User: The target is an N-acetyltransferase family protein from Eubacteriales.

Target sequence: MINIRRVKKSDADALLNIYTPYVHTPISFECDVPSSEEFLKRICQISKDYPYLVCEVDGNIVGYAYANKFKEREAYQWGAELTAYIDEKYNGKGIGRTFYNAIIDILKLQNIKTVYALVTKSNTKSDRLHKSLGFSIAGIYHNTGYKLGEWHDVICFEKIIGHYDAIPEKFKSIREINDQLIIDICKQNQDILNNIDINHRN

Starting minibinder: SKFTPEEEEIVDGLLDILSDLFFDVAAVDKNLAGLSTAKRNAYKNALAGRARAQVKGLYGDRVEVEFDADKNKVTIYI

In silico complex, binder last:
Amino acid sequence: MINIRRVKKSDADALLNIYTPYVHTPISFECDVPSSEEFLKRICQISKDYPYLVCEVDGNIVGYAYANKFKEREAYQWGAELTAYIDEKYNGKGIGRTFYNAIIDILKLQNIKTVYALVTKSNTKSDRLHKSLGFSIAGIYHNTGYKLGEWHDVICFEKIIGHYDAIPEKFKSIREINDQLIIDICKQNQDILNNIDINHRN
Amino acid sequence: SKFTPEEEEIVDGLLDILSDLFFDVAAVDKNLAGLSTAKRNAYKNALAGRARAQVKGLYGDRVEVEFDADKNKVTIYI
Repeated sequence: MINIRRVKKSDADALLNIYTPYVHTPISFECDVPSSEEFLKRICQISKDYPYLVCEVDGNIVGYAYANKFKEREAYQWGAELTAYIDEKYNGKGIGRTFYNAIIDILKLQNIKTVYALVTKSNTKSDRLHKSLGFSIAGIYHNTGYKLGEWHDVICFEKIIGHYDAIPEKFKSIREINDQLIIDICKQNQDILNNIDINHRN
Repeated sequence: SKFTPEEEEIVDGLLDILSDLFFDVAAVDKNLAGLSTAKRNAYKNALAGRARAQVKGLYGDRVEVEFDADKNKVTIYI
């Protein structure tokens, strides 16, 4: 049974356990695994104003995803960057797509117009996911990070999710959004996963 | 049983089509609640048939889709 919900502070260690293997790859540009206290601080800072979602399978956390501000300056307030990490054993089950669909639906309520994702070029699974979700390449940052003895390229994906009004409504913190709407969005998306069973032949 | 990169791509493409089916059959239960279960299931099976045809157009016999109208459940074989 798949459940999609907002993050709790008590999730921090389980999410860190999912994140930790990625720290040893170019997929994350993090060079050292953060402490539990630092990771919890990041969760609290992001989830204050943006969606931060967790996926459970039979009560076990198997992945997480969140949006965050695209850039600090106020003119950027209508853009958000998406991030997701999924336990490798649960790849190919539609969880990443489901996270992004749920987060984008919430971000629309927050007046976000464009979403972005920064993907290390070697991360071909994430590349396919973003393309299948209708993202296009906004640009490539060449040799932008050094890790594991190599320089790495980063692809910036973008997707338009709203209308660029002449006078846009200001960004709304997730705290300004009716909690029941967020619960309903999460439930709609988890119900898709719970009602679609995907098997290998034979 | 891990999917290959090719199979993961197929799953992603299928989820678009099947998400539409899921919402359409849920709407049958909501909007046609006054009909018998048999009549609602006939509508749902017609919707599933269209989704199955769409999947066959994209992936041929590599993908099989089963639908259970009583449970609103989709099963995919790759």

Reply: All structures and outcomes discussed here are computed predictions, plausible but untested by experiment.

User: What do E8→Y, D16→Y and F22→V do to the starting binder?

Reply: Predicted affinity is about unchanged, so the start remains the current lead. In helix 1, the tyrosines trade salt bridges with target K125, R128 and R97 for packing against N91 and S132. The smaller V22 keeps target I192 and N195 and exchanges D191 for I196. New packing may offset the lost charge pairs.

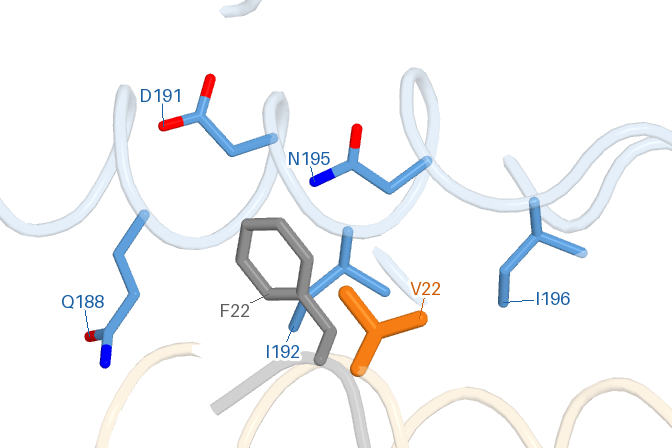
F22→V beside target I192, N195 and I196, with the old side chain gray, the new one orange and target residues blue. Here and below, any dashes link polar atoms that lie close in one sampled model; the description keeps to bonds found in a majority of the models.

User: What about E8→H, R62→W and V74→A?

Reply: This design is computed to be unfavorable. It has no reliable placement on the target, so only the old contacts offer clues. Binder E8 loses the charge that pairs with target K125 and R128, and alanine in strand 2 offers less surface to target I196.

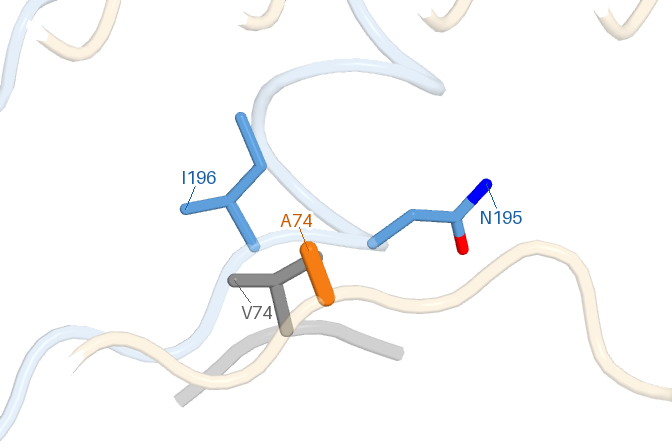
V74→A beside target N195 and I196.

User: And K2→S, F22→R and R62→Q?

Reply: Predicted affinity falls, and the binding arrangement is uncertain. Serine cannot reproduce binder K2's salt bridge with target E88, while arginine brings a charge to where F22 covers hydrophobic target I192. Either could contribute.

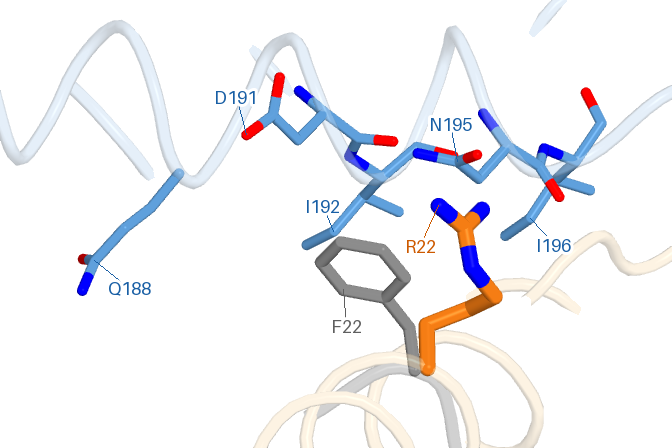
F22→R overlaid on the lead's pose, near target D191, I192 and N195.

User: How do F3→Y, P5→S and E7→R fare?

Reply: They bring a predicted loss, with no dependable pose to inspect. In the lead, loop residue F3 rests against target G92, I198 and H200, while P5 and E7 hardly reach the target. These contacts do not settle the cause.

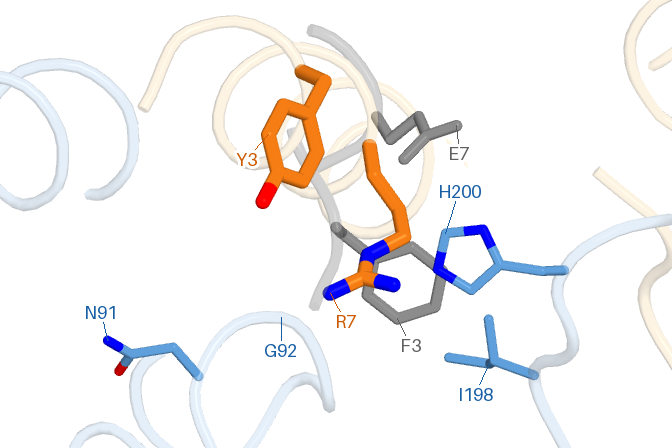
F3→Y and E7→R overlaid on the lead's pose, near target G92, I198 and H200.

User: What happens with K2→R, P5→D and I78→S?

Reply: The combination is predicted to be damaging, and its contacts cannot be assigned. Binder I78 pairs with target N199 and R201 through its backbone. Serine favors strands less than isoleucine does, which might loosen that pairing.

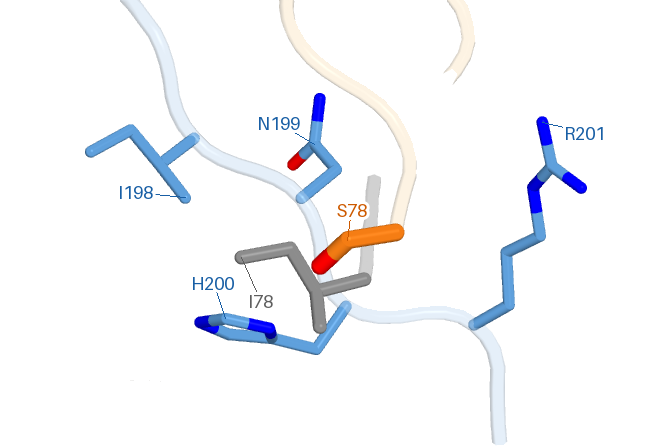
I78→S beside target I198 through R201.

User: And F3→H, E7→H and Y77→K?

Reply: Predicted affinity falls, again without a trustworthy pose. Binder F3 and Y77 normally lie against target I198 and N199, respectively, and more polar replacements may cover this strand less well.

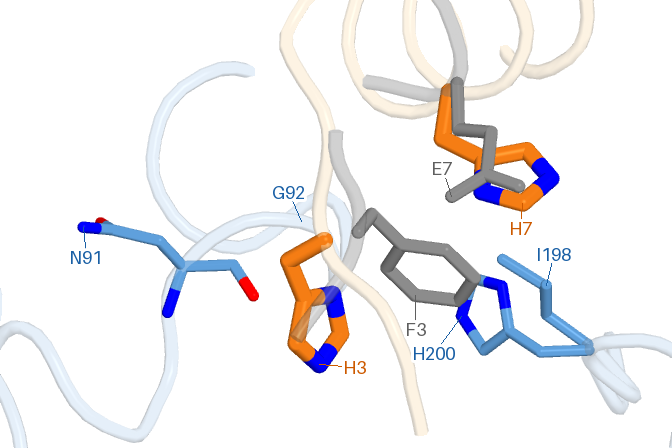
F3→H and E7→H near target G92, I198 and H200.

User: What about L15→Y, F22→L and F23→R?

Reply: This is a large predicted gain, and the design becomes the current lead. All three mutations sit in helix 1. Where L15 touched target G94, R97 and I196, the larger Y15 leaves R97 and adds K93, L193 and I198. L22 keeps target I192 and N195 and swaps D191 for I196.

F23 lay against target Q188 and I192. R23 retains I192 while adding a salt bridge to target D105 and a hydrogen bond to N189. Broader packing and matched polar partners probably both help, though no mutation can be credited alone.

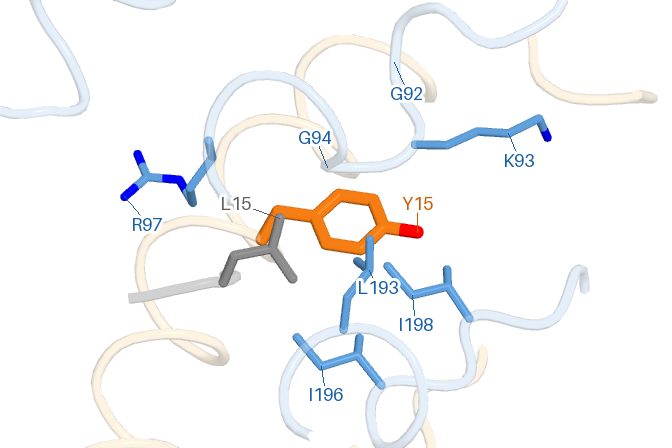
L15→Y among target K93, G94, R97, L193, I196 and I198.

User: On that lead, what do F3→W, D12→L and D16→L do?

Reply: They are computed to be unfavorable. W3 adds contact with target I198, L12 leans on R128, and L16 reaches S132. However, binder D16's salt bridge with target R97 disappears, and two leucines may be poor company for these arginines.

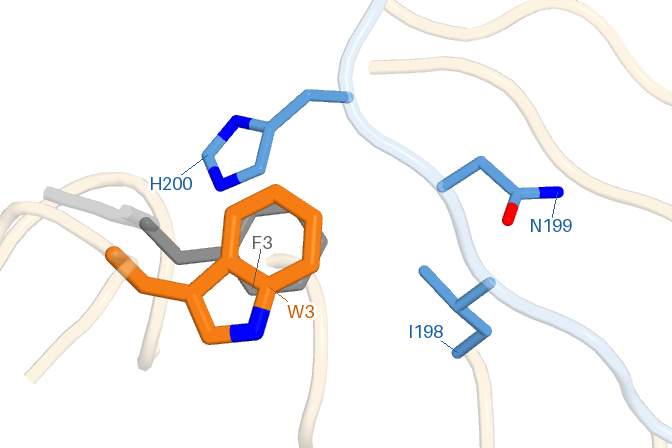
F3→W beside target I198, N199 and H200.

User: How about L18→I, V74→W and T75→M?

Reply: Predicted affinity falls sharply. I18 and M75 keep their predecessors' target partners, I196 and D197. W74 preserves the backbone hydrogen bonds but loses valine's packing against target I196, suggesting that a bulky ring fits poorly here.

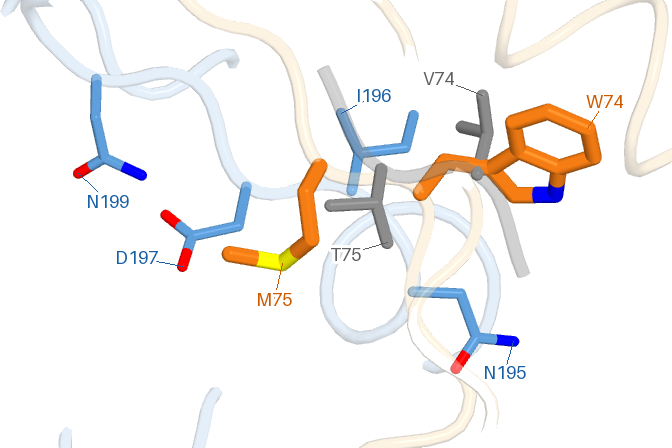
V74→W and T75→M along target N195, I196, D197 and N199.

User: And E9→D, D16→W and Y77→L?

Reply: The result is a predicted loss. W16 lies against target R97 and S132 but cannot form aspartate's salt bridge. D9 gives up a marginal contact, L77 still meets target N199, and binder T75 slips off target D197. The missing charge pair is one possible cause.

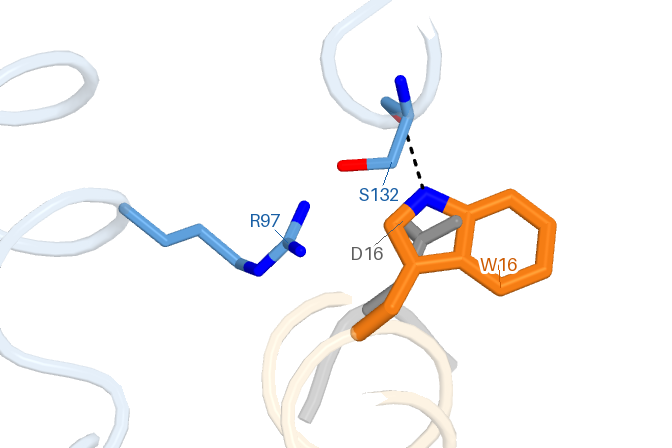
D16→W beside target R97 and S132.

User: What comes of D12→E, S19→I and I78→V?

Reply: Predicted affinity rises, making this the current lead. D12 and S19 only grazed the target. The longer E12 forms a salt bridge with target R128, and I19 nestles against G94, R97, I192 and L193. Binder D20 also gains a salt bridge with R97. V78 loses contact with target I198 but keeps its backbone pairing, so the benefit plausibly comes from the helix.

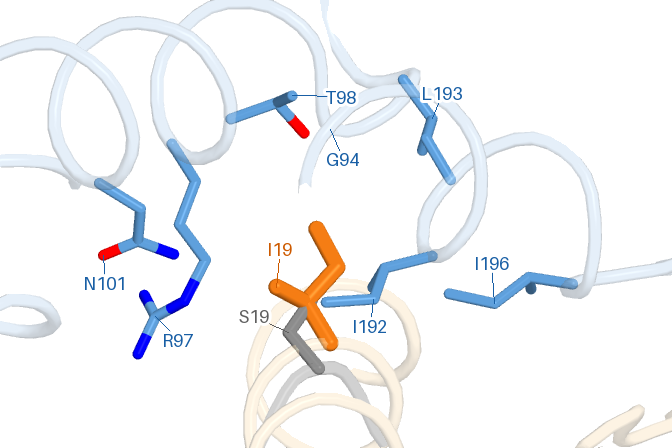
S19→I among target G94, R97, I192 and L193.

User: From there, what about I19→Y, R23→Y and R62→E?

Reply: These are predicted to be damaging. Y19 reaches target T98, N101 and N189 but leaves G94 and L193, and E62 adds a backbone hydrogen bond to target R201. Y23 keeps only target I192. Salt bridges from binder R23 to target D105 and binder D20 to target R97 vanish, which may outweigh the additions.

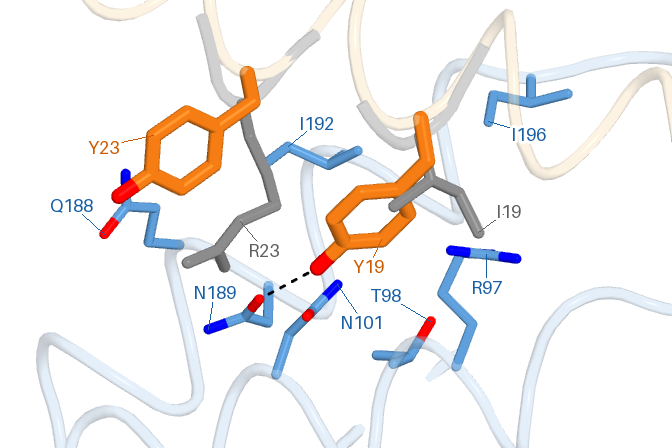
I19→Y and R23→Y near target R97, T98, N101, N189 and I192.

User: How do V11→G, V74→Y and T75→R fare?

Reply: They produce a large predicted loss, and the binder cannot be placed reliably. Glycine removes the side chain that meets target I198 and may destabilize helix 1. Tyrosine may be too bulky for V74's place against target I196, as tryptophan seems to be.

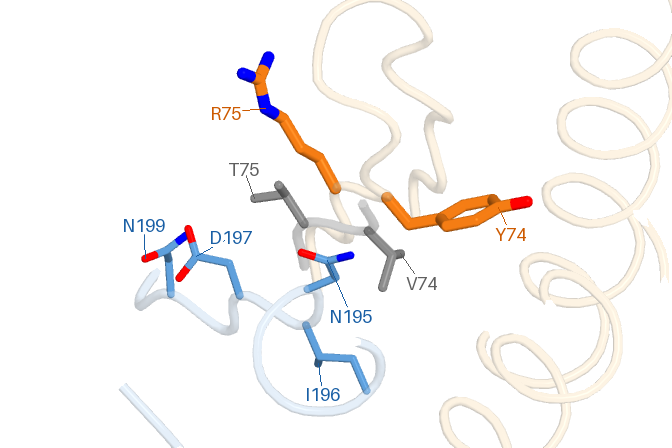
V74→Y and T75→R overlaid on the lead's pose, beside target N195, I196 and D197.

User: And Y15→N, I19→H and L22→S?

Reply: This design is computed to be strongly unfavorable. Y15's broad packing gives way to a hydrogen bond with the target G92 backbone. H19 loses target G94 and L193, while S22 leaves N195 and bonds to the I192 backbone. Binder R23 also loses its polar partners. The new hydrogen bonds apparently cannot replace hydrophobic coverage.

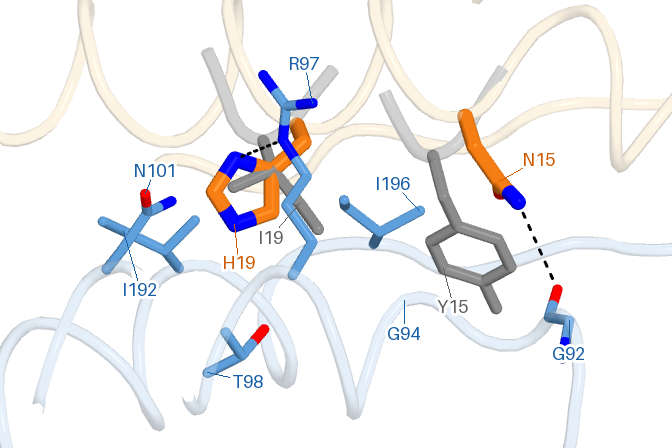
Y15→N and I19→H near target G92, G94, R97, I192 and I196.

User: What do F3→N, E7→H and D16→N do?

Reply: They are predicted to be tolerated, with little net change, so the lead stays. N3 loses phenylalanine's contacts with target N199 and H200, but H7 now hydrogen-bonds to H200. N16 replaces the salt bridge to target R97 with a hydrogen bond, suggesting that a neutral polar partner can serve there.

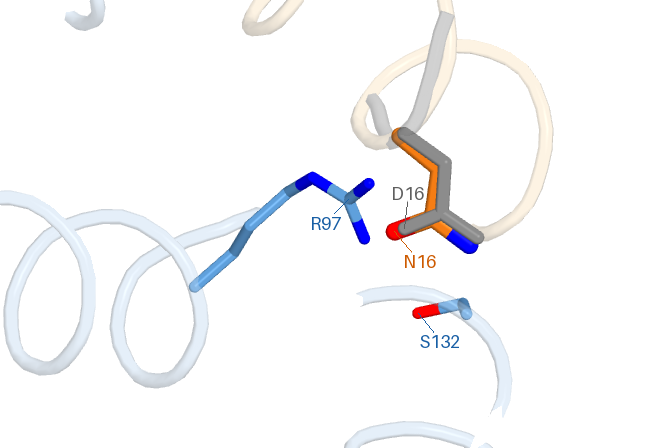
D16→N beside target R97 and S132.

User: Which design is best overall?

Reply: The one carrying D12→E, L15→Y, S19→I, F22→L, F23→R and I78→V, a large predicted gain over the start with a confidently modelled interface.

Final sequence: SKFTPEEEEIVEGLYDILIDLLRDVAAVDKNLAGLSTAKRNAYKNALAGRARAQVKGLYGDRVEVEFDADKNKVTIYV

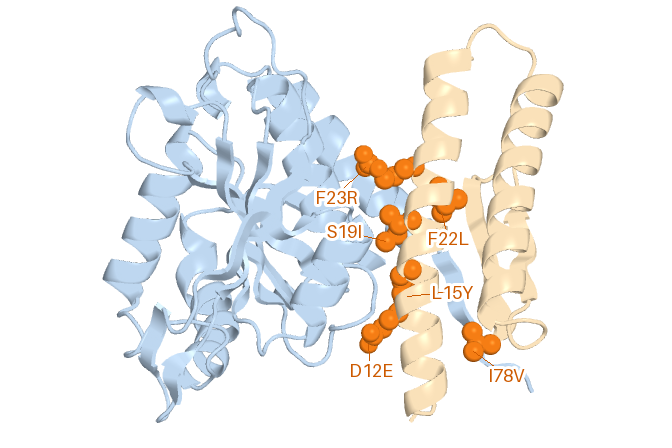
The final complex, with the target pale blue, the binder pale orange and side chains that differ from the start as orange spheres.

User: What does this target want from a binder?

Reply: The predictions favor a helix whose Y15, L18, I19 and L22 provide aromatic and aliphatic cover around target G94, I192, L193 and I196, with binder V11 against target I198. Complementary charges border this face: binder E12 for target R128, binder D16 and D20 for target R97, and binder R23 for target D105. Binder positions 74, 76 and 78 pair backbones with target N195 through R201, and strand-forming valine or isoleucine appears to suit them.

Because the mutations come in groups, lessons about single positions are inferences. The predictions argue against bulky aromatics at 74, glycine at 11, making 15, 19 and 22 polar together, and giving up arginine at 23. Positions 3 and 16 look more adaptable when other contacts compensate.